# Mutating a nanobody against a bacterial manganese transport regulator

The target was a bacterial manganese transport regulator: MRSRNQEDYLRAIYCLYEEKKTGVKSSDISKYLEVSRASVSEMLKKLSGKQLVICEPYSLVILTKKGYDESLELTYKHRIIEVFLEDVLKCPDDTIHEEAHALEHAFSLDAVKRLEKLLKNPVICPDGKHIPKFK

The starting nanobody, numbered sequentially along its chain, was: DVQLVESGGGLVQAGGSLRLSCAASGFTFSDYIMYWGRQAPGKGREWVSFITPDSGLTAYASSVKGRFTISRDNAKNTLYLQMNNLKPEDTALYYCAKEQLTPDGATASWGQGTQVTVSS

Here is the predicted structure of the unmutated complex.
């Protein structure tokens, strides 16, 4: 079992905005990550203190440029690793997200970029979502 | 010196369209998330939309989603808000903003605004 860390929250906020295209509230994050509202509140204070998010009135959470850059990198790594797990390792569908989550913290960005080339520059992850372009 | 100058506001009939512009200077525009907000008479400022530097994420207040489109031209250092199917409730002073770092975290740094008035 792993706890929800700062990177999980950043990737969740990115994914929520990608899907909803409306304001992301702390309650949306609580539902998405399956954690308590109190845990979300504590982590959002930490992210705000690190200049990764802006917390607006009525519990809206908005990424800063720093938060966006980090969430974009995390999402890129996660989705490339998912393609690797599905297409190369043939992992069962119900294990891919958890395995990708564990591996995204272990792989360097350079390693994931090499993996992307090995995979012939995939554009869509196993869930049908676009893999962000990363420069 | 950071400057954000909004333009394109005016008087329009309900159902009409306007395109707002925000000319930016004094910072590297292409490196920042940009925002639109608005303030109706007697009300607090509300967030309307944001767009990331690469336009990879956009999001909107629920009240304007489907009617407003945010865009940016990084070569011209300009932020846009295309507003379609305008309603009297959209009447407000519209502001663009960039993020501003603070000792406690981050907030938005707003321009002076451009007035949009939608008549019924």
């Amino acid at each position: 079992m792993r706890s929800r860390n700062q990177e999980d929250y950043l990737r969740a906020i990115y994914c929520l905005y990608e899907e909803k295209k409306t304001g992301v509230k702390s309650s949306d994050i609580s539902k998405y990550l399956e954690v308590s509202r109190a845990s979300v509140s504590e982590m959002l204070k930490k992210l705000s203190g690190k200049q990764l998010v802006i917390c607006e009135p009525y519990s809206l959470v908005i990424l800063t440029k720093k938060g966006y850059d980090e969430s974009l990198e995390l999402t890129y790594k996660h989705r490339i690793i998912e393609v690797f797990l599905e297409d190369v390792l043939k992992c069962p569908d119900d294990t891919i997200h958890e395995e990708a989550h564990a591996l995204e913290h272990a792989f360097s960005l350079d390693a994931v970029k090499r993996l992307e080339k090995l995979l012939k520059n995939p554009v869509i992850c196993p869930d049908g979502k676009h893999i962000p372009k990363f420069k | 010196d950071v400057q954000l100058v909004e333009s394109g506001g005016g008087l329009v009939q309900a159902g009409g369209s306007l395109r707002l512009s925000c000319a930016a200077s004094g910072f590297t525009f292409s490196d920042y998330i940009m925002y639109w907000g608005r303030q109706a008479p007697g009300k607090g400022r509300e967030w309307v939309s944001f767009i990331t530097p690469d336009s990879g994420l956009t999001a909107y207040a629920s009240s304007v989603k489907g009617r407003f489109t945010i865009s940016r031209d990084n070569a011209k250092n300009t932020l846009y808000l295309q507003m379609n199917n305008l309603k009297p409730e959209d009447t407000a002073l519209y502001y663009c903003a960039k993020e501003q770092l603070t000792p406690d975290g981050a907030t938005a740094s707003w321009g002076q605004g451009t007035q949009v008035t939608v008549s019924s």

All structures and changes in binding were computed predictions, and none was measured in the lab.

## CDR2 at the target's Tyr17 and Tyr68

In round 1, mutating the binder's phenylalanine 50 to tyrosine was predicted to be severely damaging. Phe50 had rested against the target's Tyr17 and Ile62, and with one added hydroxyl the nanobody could no longer be placed reliably. Perhaps there was no room for a longer side chain.

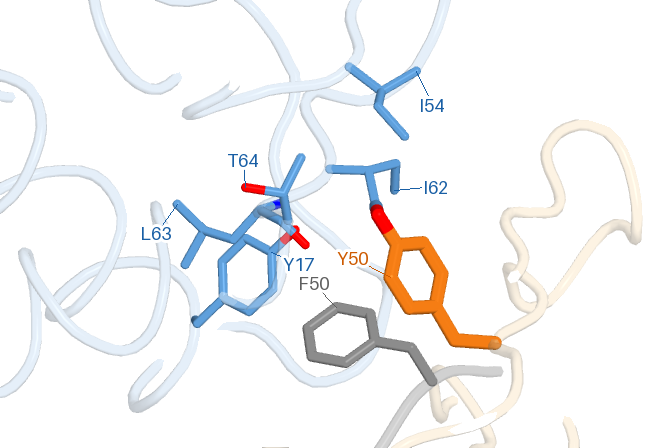
Phenylalanine 50 (gray) to tyrosine (orange), with target residues including Tyr17 and Ile62 in blue. Only one of the repeated predictions is pictured each time, with dashes for its possible hydrogen bonds; the text counts only contacts that most of the models share.

Round 2 combined phenylalanine 50 to tryptophan with aspartate 54 to tyrosine, and predicted affinity decreased sharply. The binder's Asp54 had been hydrogen-bonded to the target's Tyr68. Either larger ring might have crowded the interface, but no trustworthy pose emerged, and neither could be singled out.

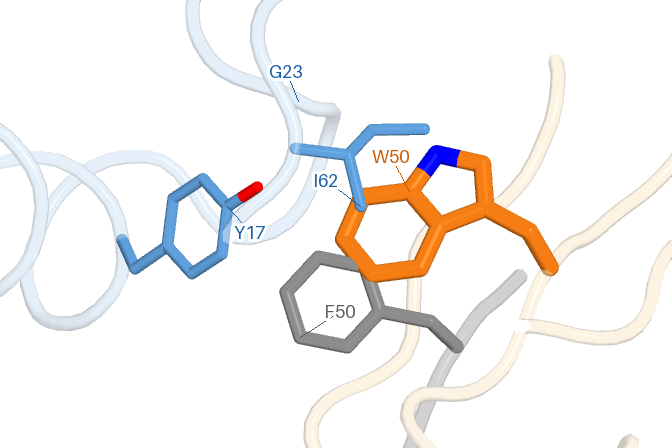
Phenylalanine 50 to tryptophan, beside the target's Tyr17, Gly23 and Ile62.

Round 3, threonine 52 to asparagine, was computed to be highly unfavorable. Thr52 had lain against the target's Tyr68, whereas the mutant found no convincing placement. Threonine's compact shape and methyl group may have suited that ring better than a polar amide.

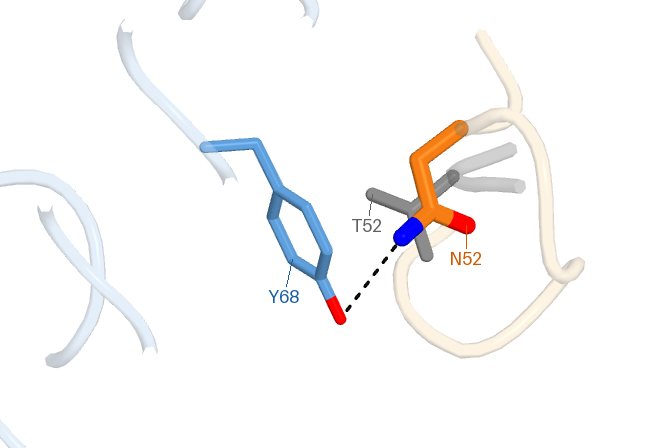
Threonine 52 to asparagine, next to the target's Tyr68.

## CDR1

In round 4, tyrosine 32 to serine was predicted to be advantageous, and the mutant replaced the starting design as the reference, the best design so far. Neither side chain made steady contact with the target, so the contacts did not explain the gain.

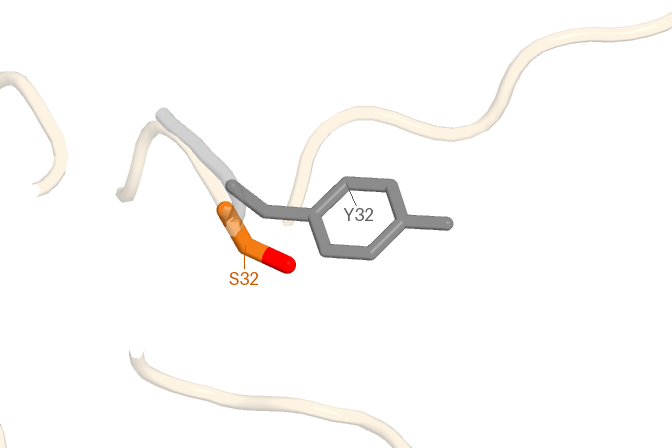
Tyrosine 32 to serine, with no target residue near enough to draw.

## CDR2 along the target's Tyr17 and Lys21 loop

Round 5 took threonine 58 to tryptophan, and predicted affinity increased, making this the new reference. Threonine had only grazed the target's Tyr17 and Lys21, while tryptophan settled against Lys21. A broad indole can cover the hydrocarbon stem of a lysine, which plausibly outweighed the contact lost between the binder's Phe50 and the target's Ile62.

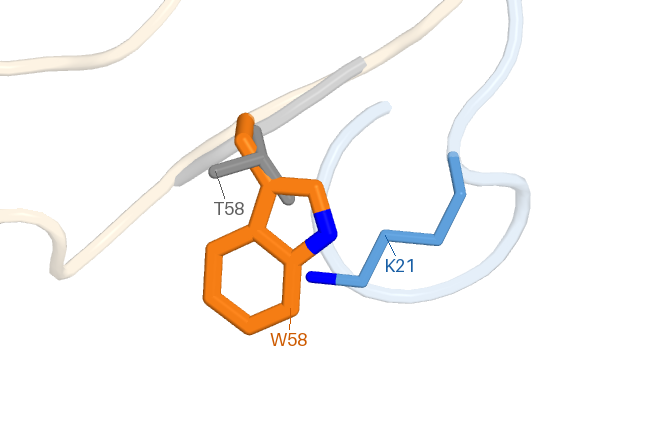
Threonine 58 to tryptophan, alongside the target's Lys21.

Next door, alanine 59 to tyrosine was computed to be strongly unfavorable in round 6. Alanine had nestled against the target's Tyr17, Lys21 and Thr22. Tyrosine gave up Lys21 and reached Gly23 and Leu60, while the binder's Trp47 lost Gly23 and its Phe50 regained Ile62. Despite the new contacts, the ring probably disturbed a close fit around a methyl group.

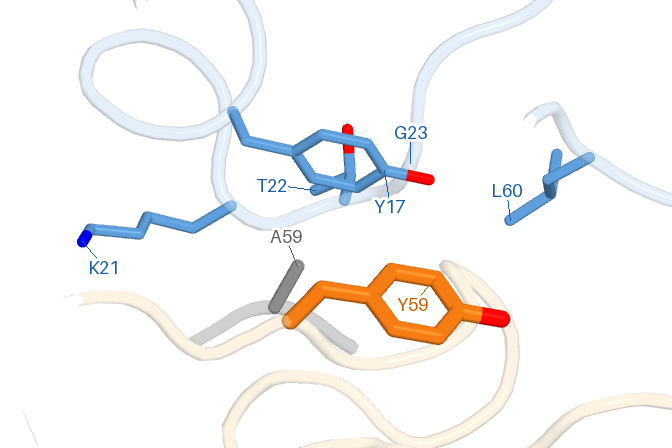
Alanine 59 to tyrosine, among the target's Tyr17, Lys21, Thr22, Gly23 and Leu60.

With tryptophan 58 to glutamine in round 7, predicted affinity decreased. Like threonine before it, glutamine only skimmed the target's Tyr17 and Lys21, supporting the idea that the lysine favored a broad, flat partner. Trp58 stayed.

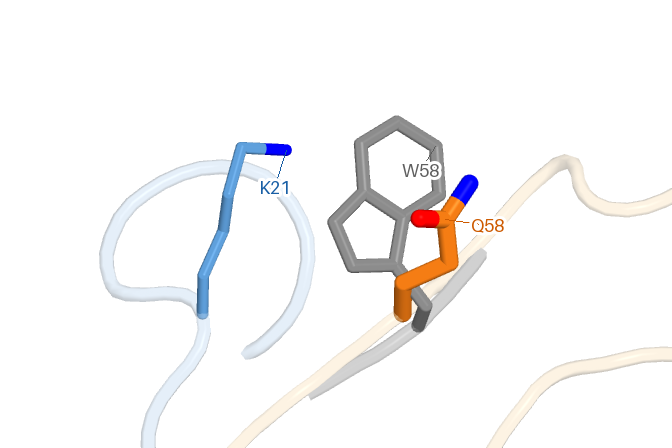
Tryptophan 58 to glutamine, near the target's Lys21.

Round 8, phenylalanine 50 to aspartate, was predicted to be tolerated, leaving the reference unchanged. Aspartate kept the contact with the target's Tyr17 and added a hydrogen bond to it, while the binder's Ile33 picked up the target's Leu63. So position 50 apparently did not require a ring, and a small polar group could compensate.

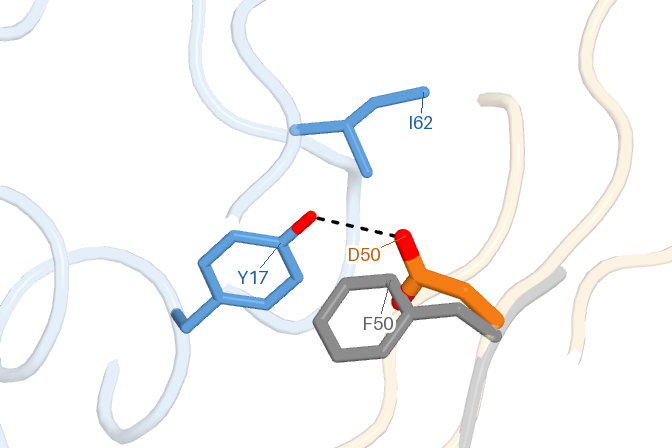
Phenylalanine 50 to aspartate, with the target's Tyr17 and Ile62.

## The CDR3 edge and CDR2 against the helices

In round 9, glycine 105 to isoleucine left predicted affinity about level and was not kept. Glycine had brushed the target's Ser48 and Gln51, and isoleucine found no lasting partner for its hydrophobic surface.

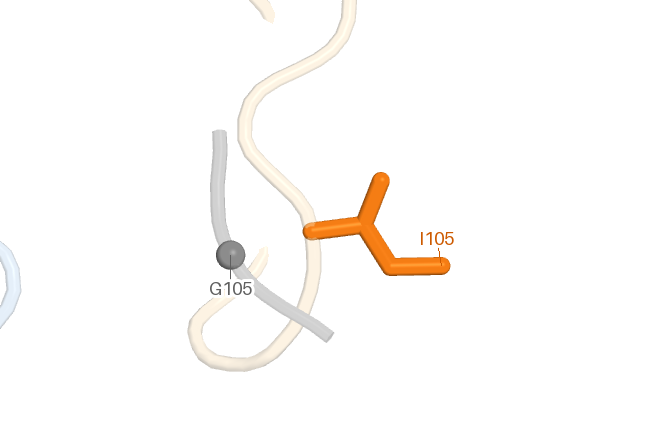
Glycine 105 to isoleucine, with the old binder laid onto the new pose and no target residue within drawing range.

Round 10 changed leucine 57 to valine, which was predicted to be very damaging. In CDR2, Leu57 had bridged two target helices, touching Tyr14, Tyr17 and Glu18 on one and Tyr68 on the other. Valine kept the tyrosines but lost Glu18. Shorter and branched nearer the backbone, it presumably filled this space less well.

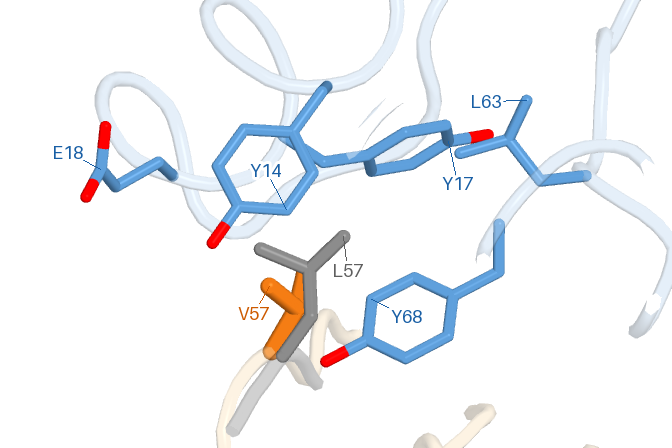
Leucine 57 to valine, amid the target's Tyr14, Tyr17, Glu18, Leu63 and Tyr68.

Threonine 102 to glutamate, in round 11, was computed to be neutral and was not carried forward. This CDR3 position hydrogen-bonded to the target's Gln51 through its backbone both before and after, which was likely why the side chain mattered little.

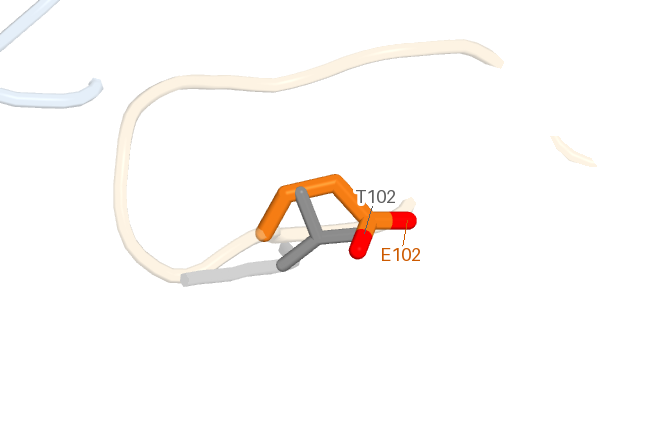
Threonine 102 to glutamate, with no target residue close enough to show.

Round 12 tried threonine 52 to aspartate, and predicted affinity decreased steeply. The new aspartate touched the target's Tyr68 and hydrogen-bonded to it, but the binder's Asp54 lost both its bond and its packing there. The two carboxylates may have competed. Since uncharged asparagine had also fared badly, threonine's shape probably mattered too.

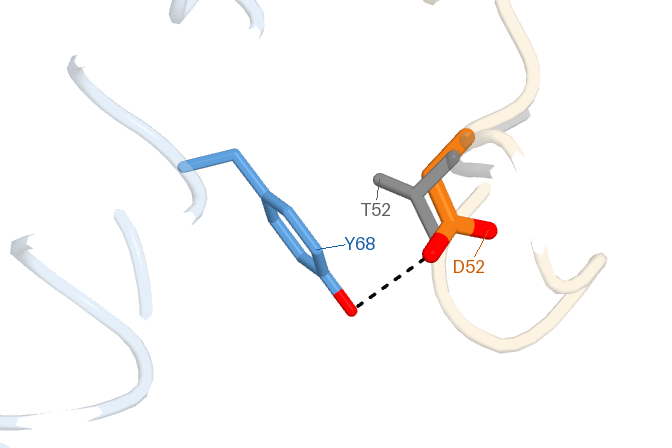
Threonine 52 to aspartate, facing the target's Tyr68.

Round 13 paired tryptophan 58 to threonine with leucine 101 to aspartate, and the pair was computed to be unfavorable. Position 58 was left with only a glancing contact with the target's Lys21, although the binder's Phe50 recovered Ile62. Asp101 met the target's Gln51, as leucine had. Undoing round 5 could account for the decline, so the effect of Asp101 remained unknown.

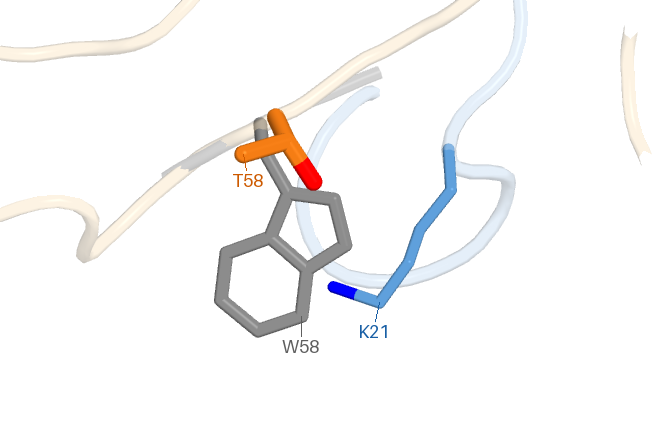
Tryptophan 58 to threonine, by the target's Lys21.

## CDR3 and CDR2 across the strands and helices

In round 14, threonine 107 to leucine together with alanine 108 to leucine was predicted to be advantageous, and both joined the reference. Position 107 scarcely reached the target's Ile54 either way. Ala108 had had no steady partner, but Leu108 lay against Ile54 and Ile62 on the target's strands. Covering that hydrophobic patch was a plausible source of the gain, though neither mutation was tested alone.

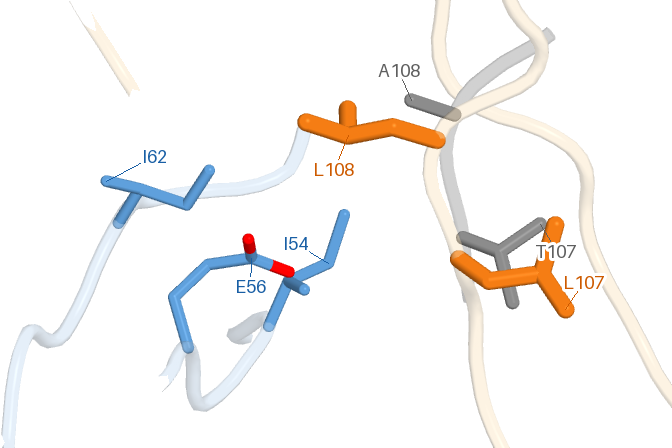
Threonine 107 to leucine and alanine 108 to leucine, with the target's Ile54, Glu56 and Ile62.

Round 15 brought phenylalanine 50 to leucine and leucine 57 to isoleucine, which together were computed to be very unfavorable. Leu50 still touched the target's Tyr17, but Ile57 lost Glu18, and the binder's Asp54 no longer packed against the target's Tyr68. Isoleucine branches near the backbone just as valine does, hinting at the same shape problem, although Leu50 may have contributed.

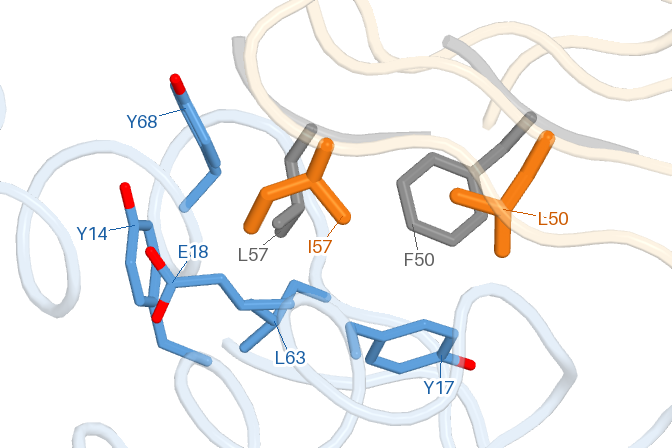
Phenylalanine 50 to leucine and leucine 57 to isoleucine, among the target's Tyr14, Tyr17, Glu18, Leu63 and Tyr68.

Aspartate 104 to leucine was predicted to be tolerated in round 16, and the reference stood. Both residues only brushed the target's Ser48 and Gly49, so trading a charge for a hydrophobic group seemingly had little to act on.

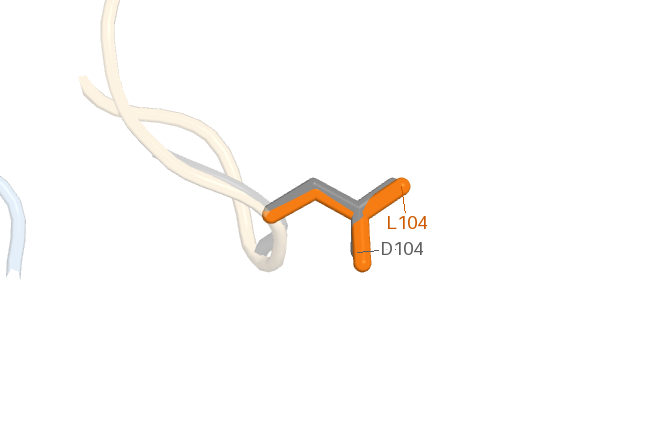
Aspartate 104 to leucine, with no target residue near enough to appear.

Round 17 combined aspartate 54 to tyrosine with alanine 106 to phenylalanine, and predicted affinity decreased greatly. Tyr54 exchanged the hydrogen bond to the target's Tyr68 for bonds to the backbone of its Leu63 and Lys65, and lay against its Thr64, Lys65 and Tyr68. Phe106 kept the target's Ile54 and added Glu56.

But the whole pose moved. The binder's Trp47 and Phe50 gained the target's Tyr58 and Ile62, respectively, while Ile33 lost the target's Thr64 and Lys65, and Tyr35 lost its bond to the Leu63 backbone. The new contacts apparently came at the expense of better ones, and either mutation could have been responsible.

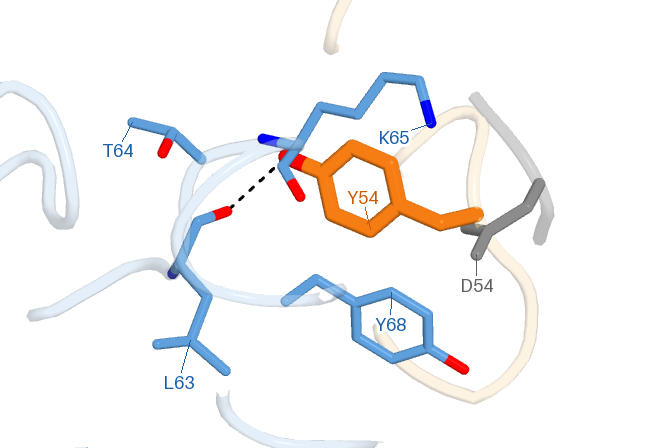
Aspartate 54 to tyrosine, with the old binder laid onto the new pose, near the target's Leu63, Thr64, Lys65 and Tyr68.

In round 18, aspartate 104 to threonine was computed to be neutral and was not adopted. Threonine also just skirted the target's Ser48 and Gly49, again suggesting a permissive position at the rim.

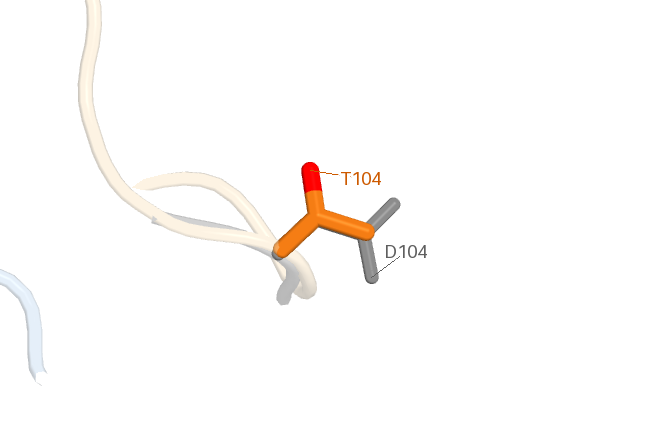
Aspartate 104 to threonine, with no target residue in drawing range.

## The interface as a whole

The best design was the reference from round 14, carrying tyrosine 32 to serine, threonine 58 to tryptophan, threonine 107 to leucine and alanine 108 to leucine. Its interface was modelled with confidence, and its predicted affinity was far above that of the start.

Its sequence was: DVQLVESGGGLVQAGGSLRLSCAASGFTFSDSIMYWGRQAPGKGREWVSFITPDSGLWAYASSVKGRFTISRDNAKNTLYLQMNNLKPEDTALYYCAKEQLTPDGALLSWGQGTQVTVSS

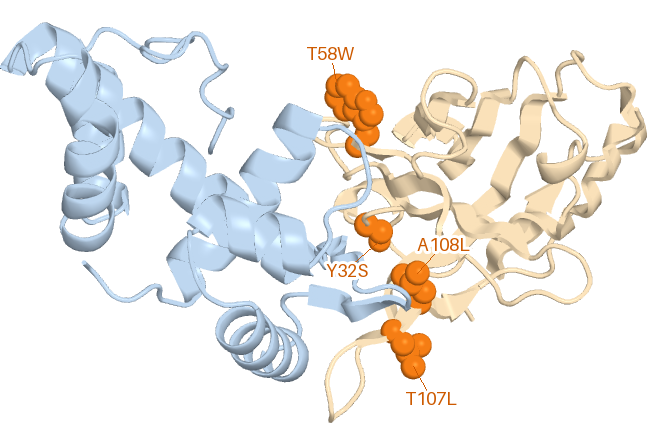
The final complex, with the target pale blue, the binder pale orange and the mutated side chains as orange spheres.

So what did this target want from a binder? In CDR2, the predictions favored leucine at 57 between the target's helices, compact Thr52 and hydrogen-bonding Asp54 at its Tyr68, and a small Ala59 beside a broad Trp58 at its Lys21. Position 50 accepted phenylalanine or aspartate. In CDR3, they favored the leucine pair at 107 and 108, with the latter covering the target's Ile54 and Ile62. Ser32 helped for reasons the contacts did not reveal, and the mutations at 102, 104 and 105 made little difference.

The predictions argued against rings larger than phenylalanine at 50, a bulky ring at 59, asparagine or aspartate at 52, and branching near the backbone at 57. Tyrosine at 54 was suspect as well, though it was only tried in pairs. Above all, they favored adding contacts at the edges while leaving the close fit of CDR2 undisturbed.